The target was a PqqD family protein from Thermaceae, possibly a single domain of it. The site was a largely helical surface bordered by strands and loops, mixing acidic side chains with hydrophobic ones.

Target sequence: MYRAAKGLIETDLGEEMVLLNPLNSQMYSLNRTGRIVWQNLADPRRAEQELTRSYGLAPGQAEADIQRVLEQLLSRNLIEDV

The starting antibody Fv: VH: EVQLQESGPGLVKPSETLSLTCTVSGDLKGLFFWNWIRQPPGRALEWMGYIRNSGATSYSLSLRSRITISRDTSKNQYSLRLSSVTAADTAMYYCALGKYSSRAADYWGQGTTVTVSS VL: DIVLTQSPSSLSASVGDRVTITCRASESLFENGLNFLHWFQQKPGKAPKLLIYLASRLQSGVPSRFSGSGSGTDFTLTISSLQPEDFATYYCQQSVSSLVTFGQGTKLEIK

The two are predicted to dock like this:
Amino acid sequence: MYRAAKGLIETDLGEEMVLLNPLNSQMYSLNRTGRIVWQNLADPRRAEQELTRSYGLAPGQAEADIQRVLEQLLSRNLIEDV
Amino acid sequence: EVQLQESGPGLVKPSETLSLTCTVSGDLKGLFFWNWIRQPPGRALEWMGYIRNSGATSYSLSLRSRITISRDTSKNQYSLRLSSVTAADTAMYYCALGKYSSRAADYWGQGTTVTVSS
Amino acid sequence: DIVLTQSPSSLSASVGDRVTITCRASESLFENGLNFLHWFQQKPGKAPKLLIYLASRLQSGVPSRFSGSGSGTDFTLTISSLQPEDFATYYCQQSVSSLVTFGQGTKLEIK
């Protein structure tokens, strides 16, 4: 399970969202998939269900997309593995 | 919190099928790689394969023709079947879960020994 | 298959020593901003324990004397001050490929 890094400013734009790290002024855009993953960090199974149900992705493709997003977030230190 | 337990017969006859189950208990949340890993006596760890929450599998090339991994989503259980076993399949068998972001197995069962002997 | 070659295959060291173990991969383990190389400790009769993941990230509950470094194909596990409980076999593992592989192991004996 995962947790958002402390101190991020989140702006939800509906289908997308923006994360701002005020300490280094870095801004990160999350597309629709990224937003869904971000909203379900505590249990990524909910992100899989949303991608499958709402966007018709096959379960394997939804998992692959979630995996890639989580890897990107972790590589940028935007999430913690808890 | 999360605990894994391997179960199944400790003795299997040559040419038969080795069958093991891993039961996962505790508050398991998220998506995982559900691995089987084995270790012959005195030798290195050998990854056998995994199954994902979706049912997608990946199997080591050396075992691909003989291995099946399946998961029971209703019971937090998954299983290993290895057909046509020989003495070379005698090993300690572990189940292990890997998280998607790291792809590293950080939950392991205690292991169960399977001996292939007539 | 991606081959992981560990060096040395075995070593002996004294309590308090600094120990390094290397893992070399036949292909780059770098993907999506991460190095998919992990280090495990295994004591006799016990399941492996994850020490370091993604080359350099310390697993929760693992003592800070353990550290990992490296990128691409060359990786190192370091124990900064060896303790008696560090007697074990150490394995590297790659997961960049869906065909996961382990190194052959490094047996660490404490004098």
């Amino acid at each position: 399970m995962y947790r958002a890094a402390k101190g991020l400013i989140e702006t939800d734009l509906g289908e997308e969202m923006v994360l701002l790290n005020p300490l280094n002024s870095q801004m990160y855009s999350l597309n629709r998939t990224g937003r869904i993953v971000w909203q379900n960090l505590a249990d990524p199974r909910r992100a899989e269900q949303e991608l499958t149900r709402s966007y018709g992705l096959a379960p394997g493709q939804a998992e692959a997309d979630i995996q890639r997003v989580l890897e990107q977030l972790l590589s940028r230190n935007l999430i913690e593995d808890v | 919190e999360v605990q894994l337990q391997e179960s199944g017969p400790g003795l299997v006859k040559p040419s038969e099928t080795l069958s093991l189950t891993c039961t996962v208990s505790g508050d398991l949340k998220g998506l995982f790689f559900w691995n089987w890993i084995r270790q012959p006596p005195g030798r290195a760890l050998e990854w056998m394969g995994y199954i994902r929450n979706s049912g997608a599998t990946s199997y080591s090339l050396s075992l691909r023709s003989r291995i099946t991994i399946s998961r029971d989503t209703s019971k937090n259980q998954y299983s290993l079947r290895l057909s046509s076993v020989t003495a070379a399949d005698t090993a300690m068998y572990y189940c292990a879960l890997g998280k998607y972001s790291s792809r590293a197995a950080d939950y392991w069962g205690q292991g169960t020994t399977v001996t292939v002997s007539s | 298959d991606i081959v992981l070659t560990q060096s040395p295959s075995s070593l002996s060291a004294s309590v308090g020593d600094r120990v390094t173990i290397t893992c070399r991969a036949s292909e780059s383990l770098f993907e999506n901003g991460l190095n998919f190389l992990h280090w495990f400790q295994q004591k006799p009769g016990k399941a492996p324990k994850l020490l370091i993941y993604l080359a350099s990230r310390l697993q929760s509950g693992v003592p800070s004397r353990f550290s990992g470094s490296g990128s691409g194909t060359d990786f190192t596990l370091t124990i900064s001050s060896l303790q008696p409980e560090d007697f074990a076999t150490y394995y590297c593992q790659q997961s960049v490929s869906s065909l996961v592989t382990f190194g052959q192991g490094t047996k660490l004996e404490i004098k």

Residues are numbered sequentially along each chain. Binder residues carry VH or VL, and the rest belong to the target. In the starting model, VH CDR-H1 lay against D43 to E48, CDR-H2 against E63, and CDR-H3 reached from Q67 to Y2 and D81, while VL covered E71 to S75. Every structure here, and every gain, loss or lack of change, was estimated by computation and not measured.

## Round 1: VL N32L

In CDR-L1, VL N32 hydrogen-bonded to E71 and the backbone of R68. With leucine there, the design ranked far worse than the start, and no reliable pose emerged. Leucine is similar in size but has no polar group, so the lost hydrogen bonds were a likely cause.

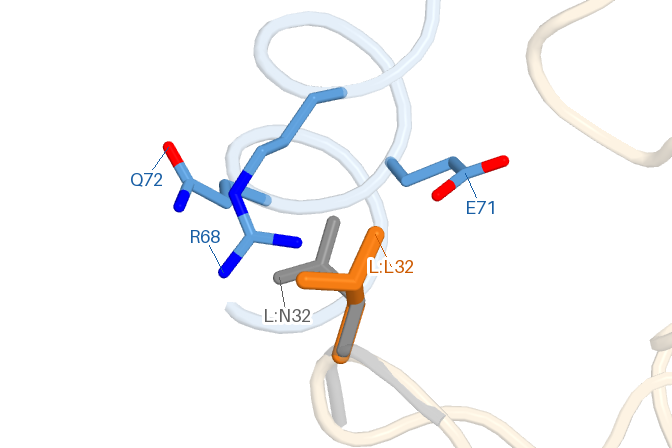
VL N32L near R68, E71 and Q72, overlaid on the earlier pose, with the old side chain gray, the new one orange and target residues blue. The close-ups each come from a single predicted structure, whose polar contacts are dashed; only those that persist from model to model count as bonds in the text.

## Round 2: VH K99S

VH K99, in CDR-H3, lay against D81 and formed a salt bridge with it. The predicted effect of serine was strongly negative. The binder shifted pose, and VH S99 made no lasting contact. Short and uncharged, serine probably could not hold this acidic edge of the site.

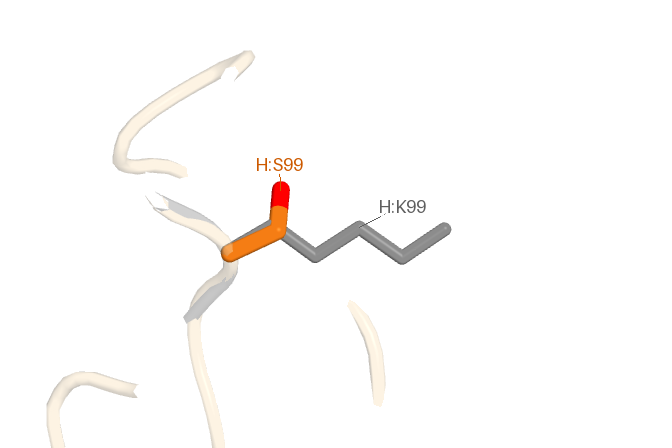
VH K99S, with the old binder overlaid on the new pose and no target residue near enough to draw.

## Round 3: VH K99R + VL N32A + VL F36Y

These replacements involved the VH K99 salt bridge to D81, the VL N32 hydrogen bonds, and the packing of VL F36 on E71. Together they ranked worse.

VH R99 kept the salt bridge, VL Y36 added a hydrogen bond to E71, and VH S101 gained one to D81. VL E31 also no longer sat near the like-charged E71. However, VL A32 only grazed S75. Losing the asparagine may have outweighed these gains, though its effect was not isolated.

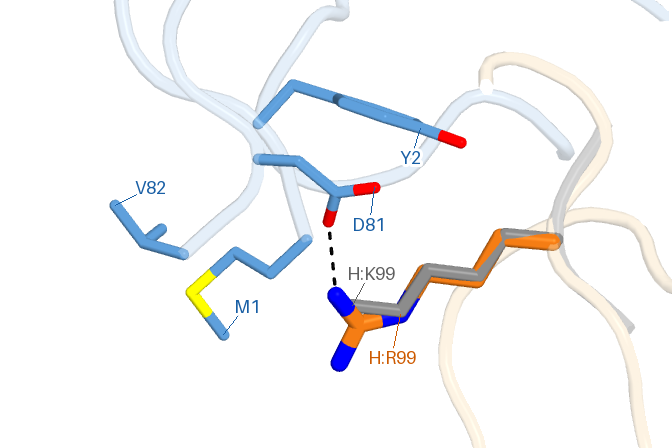
VH K99R with M1, Y2, D81 and V82.

## Round 4: VH L31F

VH L31, in CDR-H1, nestled among P44, R45, E48 and I66. Phenylalanine ranked far worse and left the binder's placement uncertain. Its rigid ring may have been too bulky for the space between these helical residues.

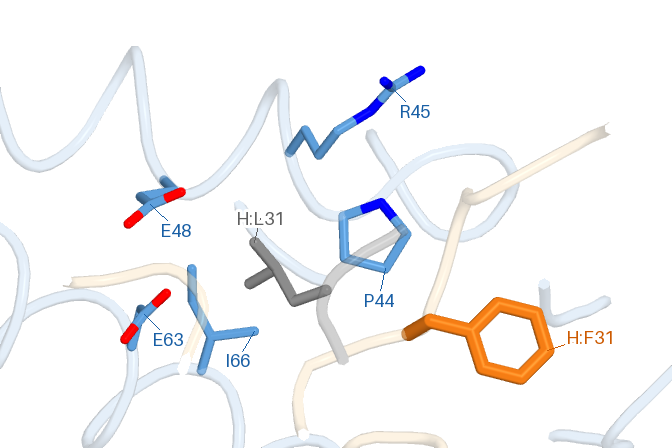
VH L31F overlaid on the earlier pose, among P44, R45, E48 and I66.

## Round 5: VH R52Y + VH R103I + VL G33E

VH R52 formed a salt bridge with E63 and a hydrogen bond to Q67, VH R103 paired with E71, and VL G33 brushed S75. The predicted effect was heavily negative, with no dependable pose. Removing positive charges and adding a negative one plausibly suited this acidic helix poorly, but no single replacement could be blamed.

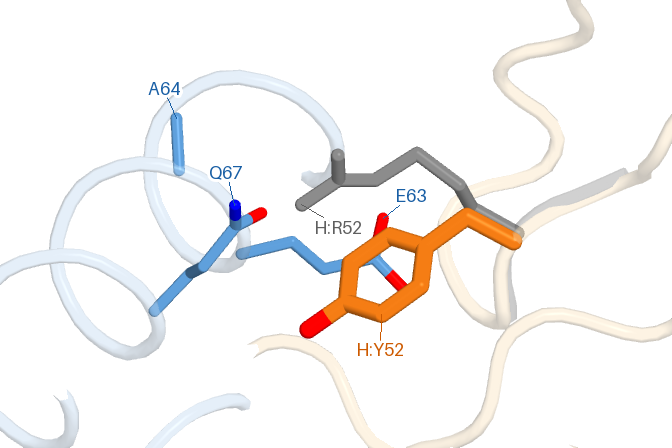
VH R52Y overlaid on the earlier pose, beside E63, A64 and Q67.

## Round 6: VH L31I

Isoleucine took the place of the leucine packed against P44, R45, E48 and I66. The design ranked far worse and could not be docked with confidence. Isoleucine matches leucine in volume but branches nearer the backbone. Taken with the phenylalanine result, this suggested that shape mattered here as well as hydrophobicity.

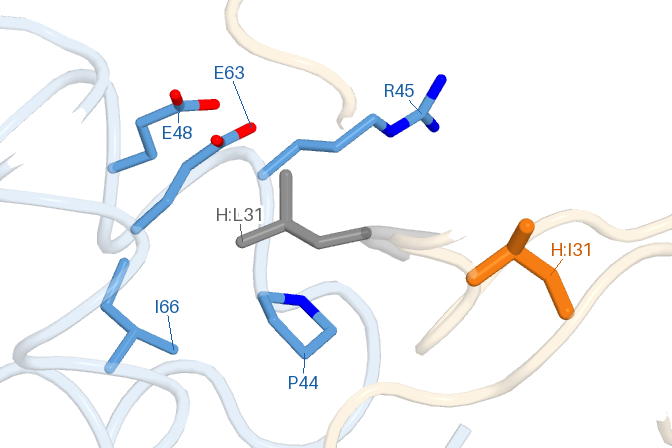
VH L31I overlaid on the earlier pose, with P44, R45, E48 and I66.

## Round 7: VH G30N + VH R52L + VL L54F

The backbone of VH G30 hydrogen-bonded to D43, VH R52 engaged E63 and Q67, and VL L54 in CDR-L2 rested on L74. This combination had a large negative predicted effect and gave no trustworthy pose. With separate parts of the interface altered at once, the cause remained open.

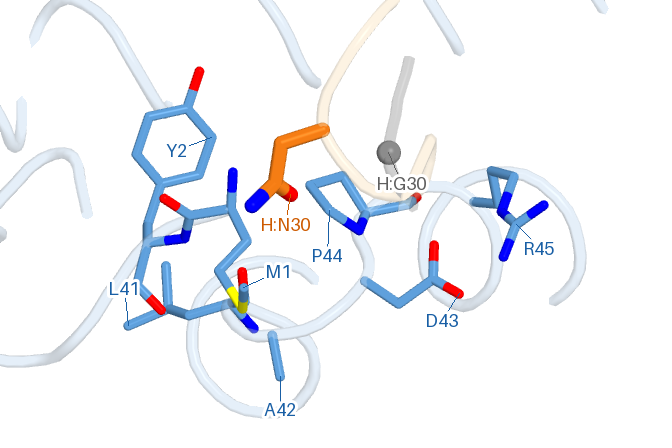
VH G30N overlaid on the earlier pose, near A42, D43, P44 and R45.

## Round 8: VH N53Q + VH Y100W + VL G33V

VH N53 bonded to E63 through the backbone. VH Y100 hydrogen-bonded to E63 and packed on it and Q67, while VL G33 lightly touched S75. The variant ranked far worse, and its pose was uncertain. Every replacement added bulk, so crowding was one possible explanation.

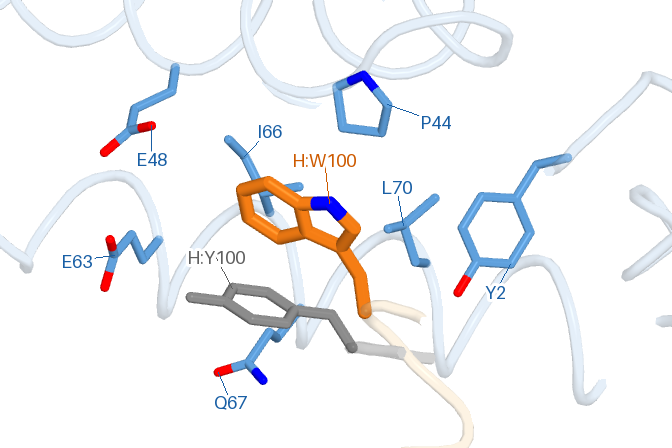
VH Y100W with Y2, E63, I66, Q67 and L70.

## Round 9: VH S54I + VL G33L + VL R57S

VH S54 packed on P59 and E63 and hydrogen-bonded to E63 through both backbone and side chain. VL G33 skimmed S75, and VL R57 lay on L74 and bonded to its backbone. The predicted effect was sharply negative. No convincing pose formed, perhaps because polar contacts were removed at both ends of the site.

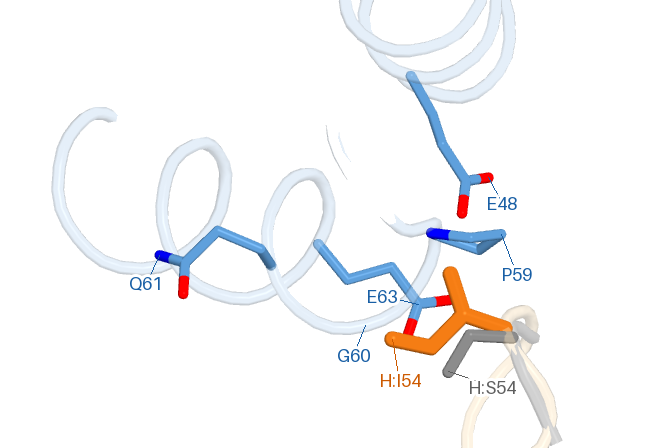
VH S54I overlaid on the earlier pose, next to P59, G60 and E63.

## Round 10: VL N32H

Histidine replaced the asparagine bonded to E71 and the R68 backbone. It ranked far worse, with no reliable placement. Histidine can form hydrogen bonds, so polarity alone was apparently insufficient. As leucine had also fared badly, the position seemed to need the particular geometry of the small amide.

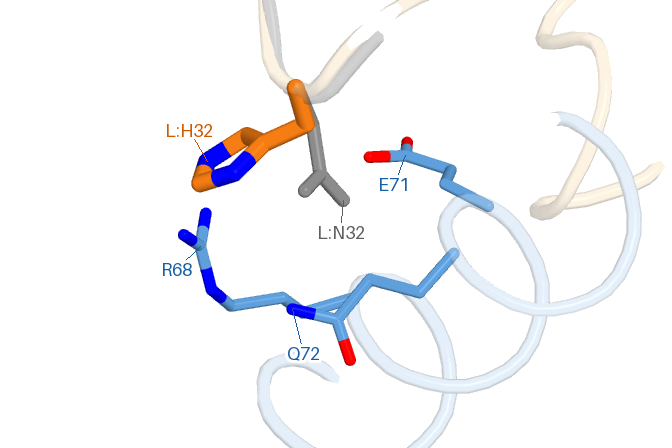
VL N32H overlaid on the earlier pose, near R68, E71 and Q72.

## Round 11: VH S101R + VL N32L + VL L54I

VH S101 hydrogen-bonded to Y2 and packed on Y2 and L70. VL N32 held E71 and the R68 backbone, and VL L54 touched L74. The predicted effect was negative.

In a different pose, VH R101 barely reached D81, VL L32 lay on R76, and VL I54 had no stable partner. The new packing apparently did not make up for the original contacts.

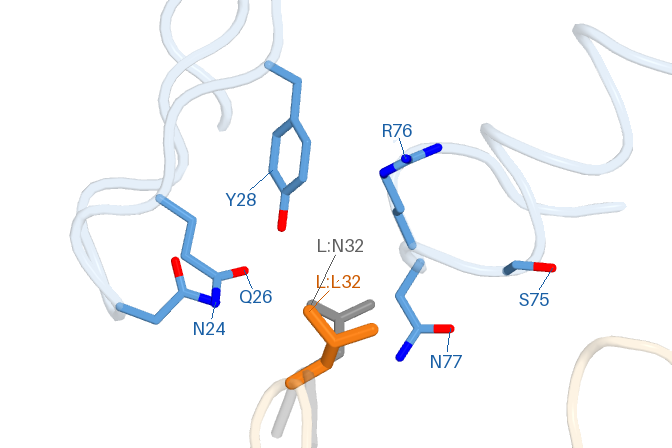
VL N32L with the old binder overlaid on the new pose, near S75, R76 and N77.

## Round 12: VH G30D

This replacement concerned only the glycine whose backbone bonded to D43. Aspartate ranked far worse. VH D30 merely brushed M27, outside the original site, and the salt bridge from VH R52 to E63 disappeared. Repulsion from D43 was conceivable, as was a poor fit for a side chain at this point in the loop.

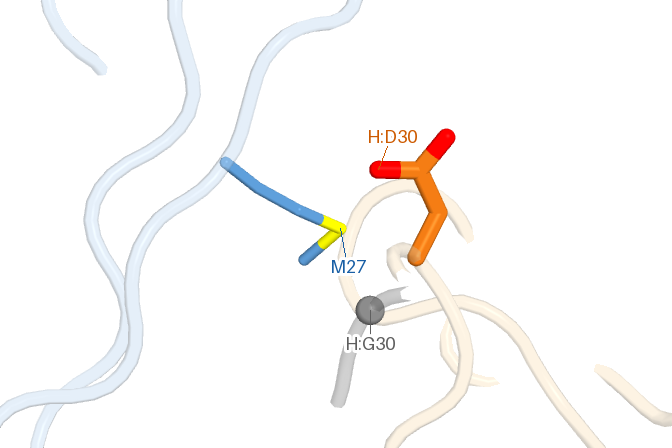
VH G30D and M27, with the old binder overlaid on the new pose.

## Round 13: VH G30N

Asparagine, this time alone, replaced the same glycine beside D43. The predicted effect was strongly negative, and no pose was well defined. Since asparagine is neutral, charge could not explain both results. More likely the loop needed glycine's small size or backbone freedom. This replacement could also have accounted for round 7.

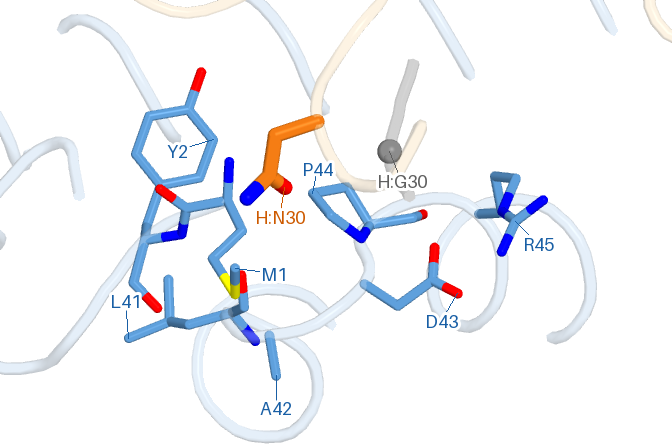
VH G30N overlaid on the earlier pose, beside A42, D43, P44 and R45.

## Round 14: VH K99R + VH S101G + VL G33N

VH K99 paired with D81, VH S101 contacted Y2 and L70, and VL G33 just touched S75. The combination ranked better and was carried forward as the best design so far.

VH R99 kept the salt bridge and now packed on Y2. VH G101 made a backbone hydrogen bond to Q67, while VH Y100 and VH S102 gained backbone bonds to Y2. VL N33 still only grazed S75, but VL L34 added packing on L74. The proximity of VL E31 to E71 was lost, as were the bonds from VH R52 to E63 and Q67.

Glycine may have let CDR-H3 settle its backbone against the target. Credit could not be divided, however, and VH K99R had also appeared in the lower-ranked round 3.

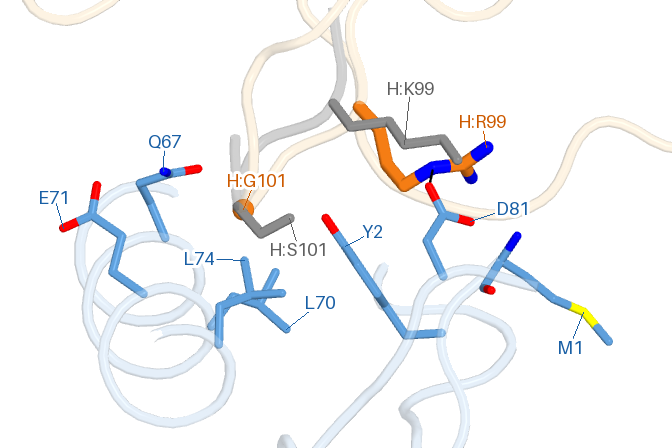
VH S101G + VH K99R with Y2, Q67, L70 and D81.

## Round 15: VH S54W + VH Y100S + VL L34F

In the updated design, VH S54 touched P59 and bonded to E63. VH Y100 contacted Y2, E63 and Q67, and VL L34 packed on E71, L74 and S75. Against the best design so far, the variant ranked far worse and lacked a credible pose. The larger rings may have crowded the edges while serine left a gap in the middle.

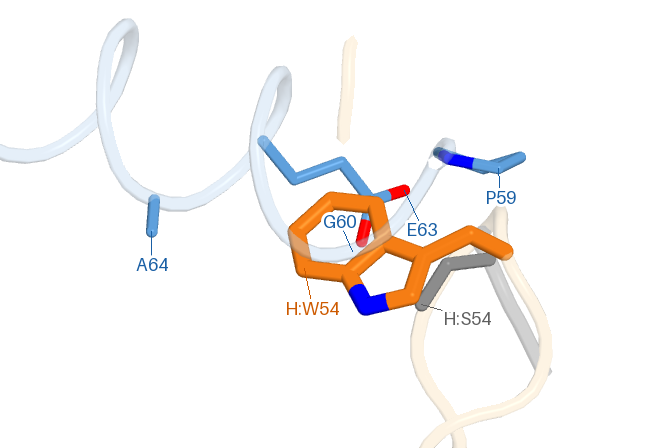
VH S54W overlaid on the earlier pose, near P59, G60, E63 and A64.

## Round 16: VH Y100M

VH Y100 packed on E63 and Q67, hydrogen-bonded to E63, and made a backbone bond to Y2. The predicted effect of methionine was positive, and this became the best design so far.

VH M100 lost the hydrogen bond to E63 but kept the other contacts and added packing on L70. VH R52 also regained its salt bridge with E63. The flexible, nonpolar chain probably followed the helix surface better than the ring had, and may have freed E63 for the arginine.

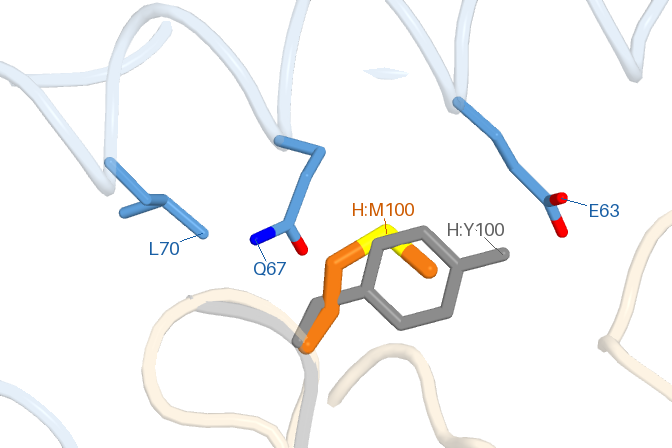
VH Y100M with E63, Q67 and L70.

## Round 17: VH L28I + VH R52S + VH S102D

By now VH L28 had a backbone hydrogen bond to R45, VH R52 paired with E63, and VH S102 had a backbone bond to Y2. Replacing them together had a large negative predicted effect, leaving the pose unresolved. Losing an arginine and adding an aspartate not far from D81 may have worsened the charge match, though neither was tested alone.

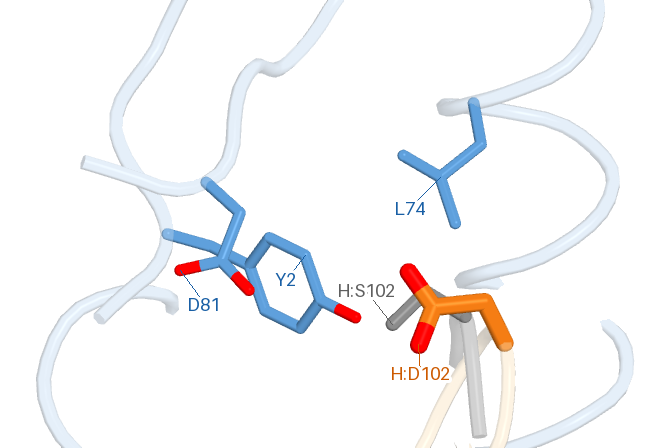
VH S102D overlaid on the earlier pose, with Y2, L74 and D81.

## Round 18: VH R99Y + VH G101M + VL Y53N

VH R99 packed on M1 and Y2 and paired with D81, VH G101 bonded to Q67 through the backbone, and the framework residue VL Y53 brushed D81. The design ranked far worse, with no secure pose. Tyrosine could not keep the salt bridge and methionine may have crowded the loop, but their effects were not separable.

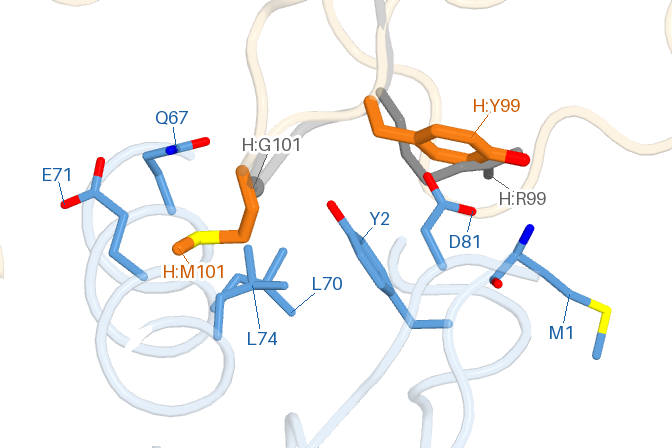
VH G101M + VH R99Y overlaid on the earlier pose, near Y2, Q67, L70 and D81.

## What the predictions favored

The best design overall came from round 16 and carried VH K99R + VH Y100M + VH S101G + VL G33N. It ranked far better than the start, and its interface was predicted with confidence.

Final sequence: VH: EVQLQESGPGLVKPSETLSLTCTVSGDLKGLFFWNWIRQPPGRALEWMGYIRNSGATSYSLSLRSRITISRDTSKNQYSLRLSSVTAADTAMYYCALGRMGSRAADYWGQGTTVTVSS VL: DIVLTQSPSSLSASVGDRVTITCRASESLFENNLNFLHWFQQKPGKAPKLLIYLASRLQSGVPSRFSGSGSGTDFTLTISSLQPEDFATYYCQQSVSSLVTFGQGTKLEIK

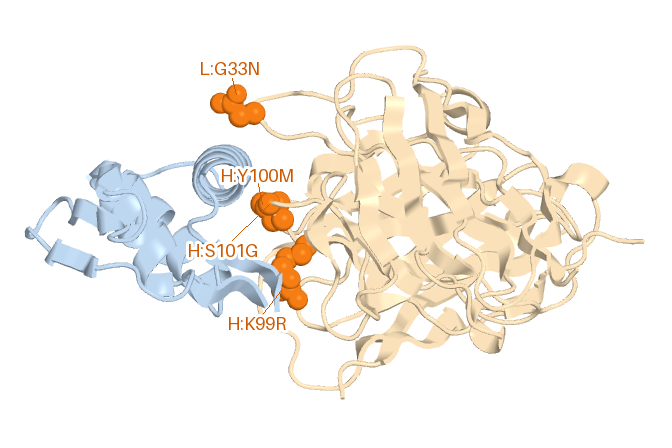
The final complex, with the target pale blue, the binder pale orange and side chains differing from the start as orange spheres.

In CDR-H3, the predictions favored a long positive side chain at VH 99 for D81 and a flexible hydrophobic one at VH 100 across E63, Q67 and L70. Glycine at VH 101 accompanied backbone bonding to Q67 and Y2, although its benefit, like those of VH R99 and VL N33, was never isolated.

Around that loop, single replacements supported keeping glycine at VH 30 by D43, leucine at VH 31 against P44 and I66, and asparagine at VL 32 for E71. Less direct evidence favored VH R52 and VH S54 at E63, VH R103 at E71, and VL L34, VL F36, VL L54 and VL R57 along E71 to S75.

The predictions argued against adding a side chain at VH 30, reshaping VH L31 or VL N32, and dropping the charge at VH 99. Combinations that added acidic residues or bulky rings also ranked worse. Overall, the modelled target preferred positive and compact polar groups at its acidic residues, with well-fitted aliphatic packing between them.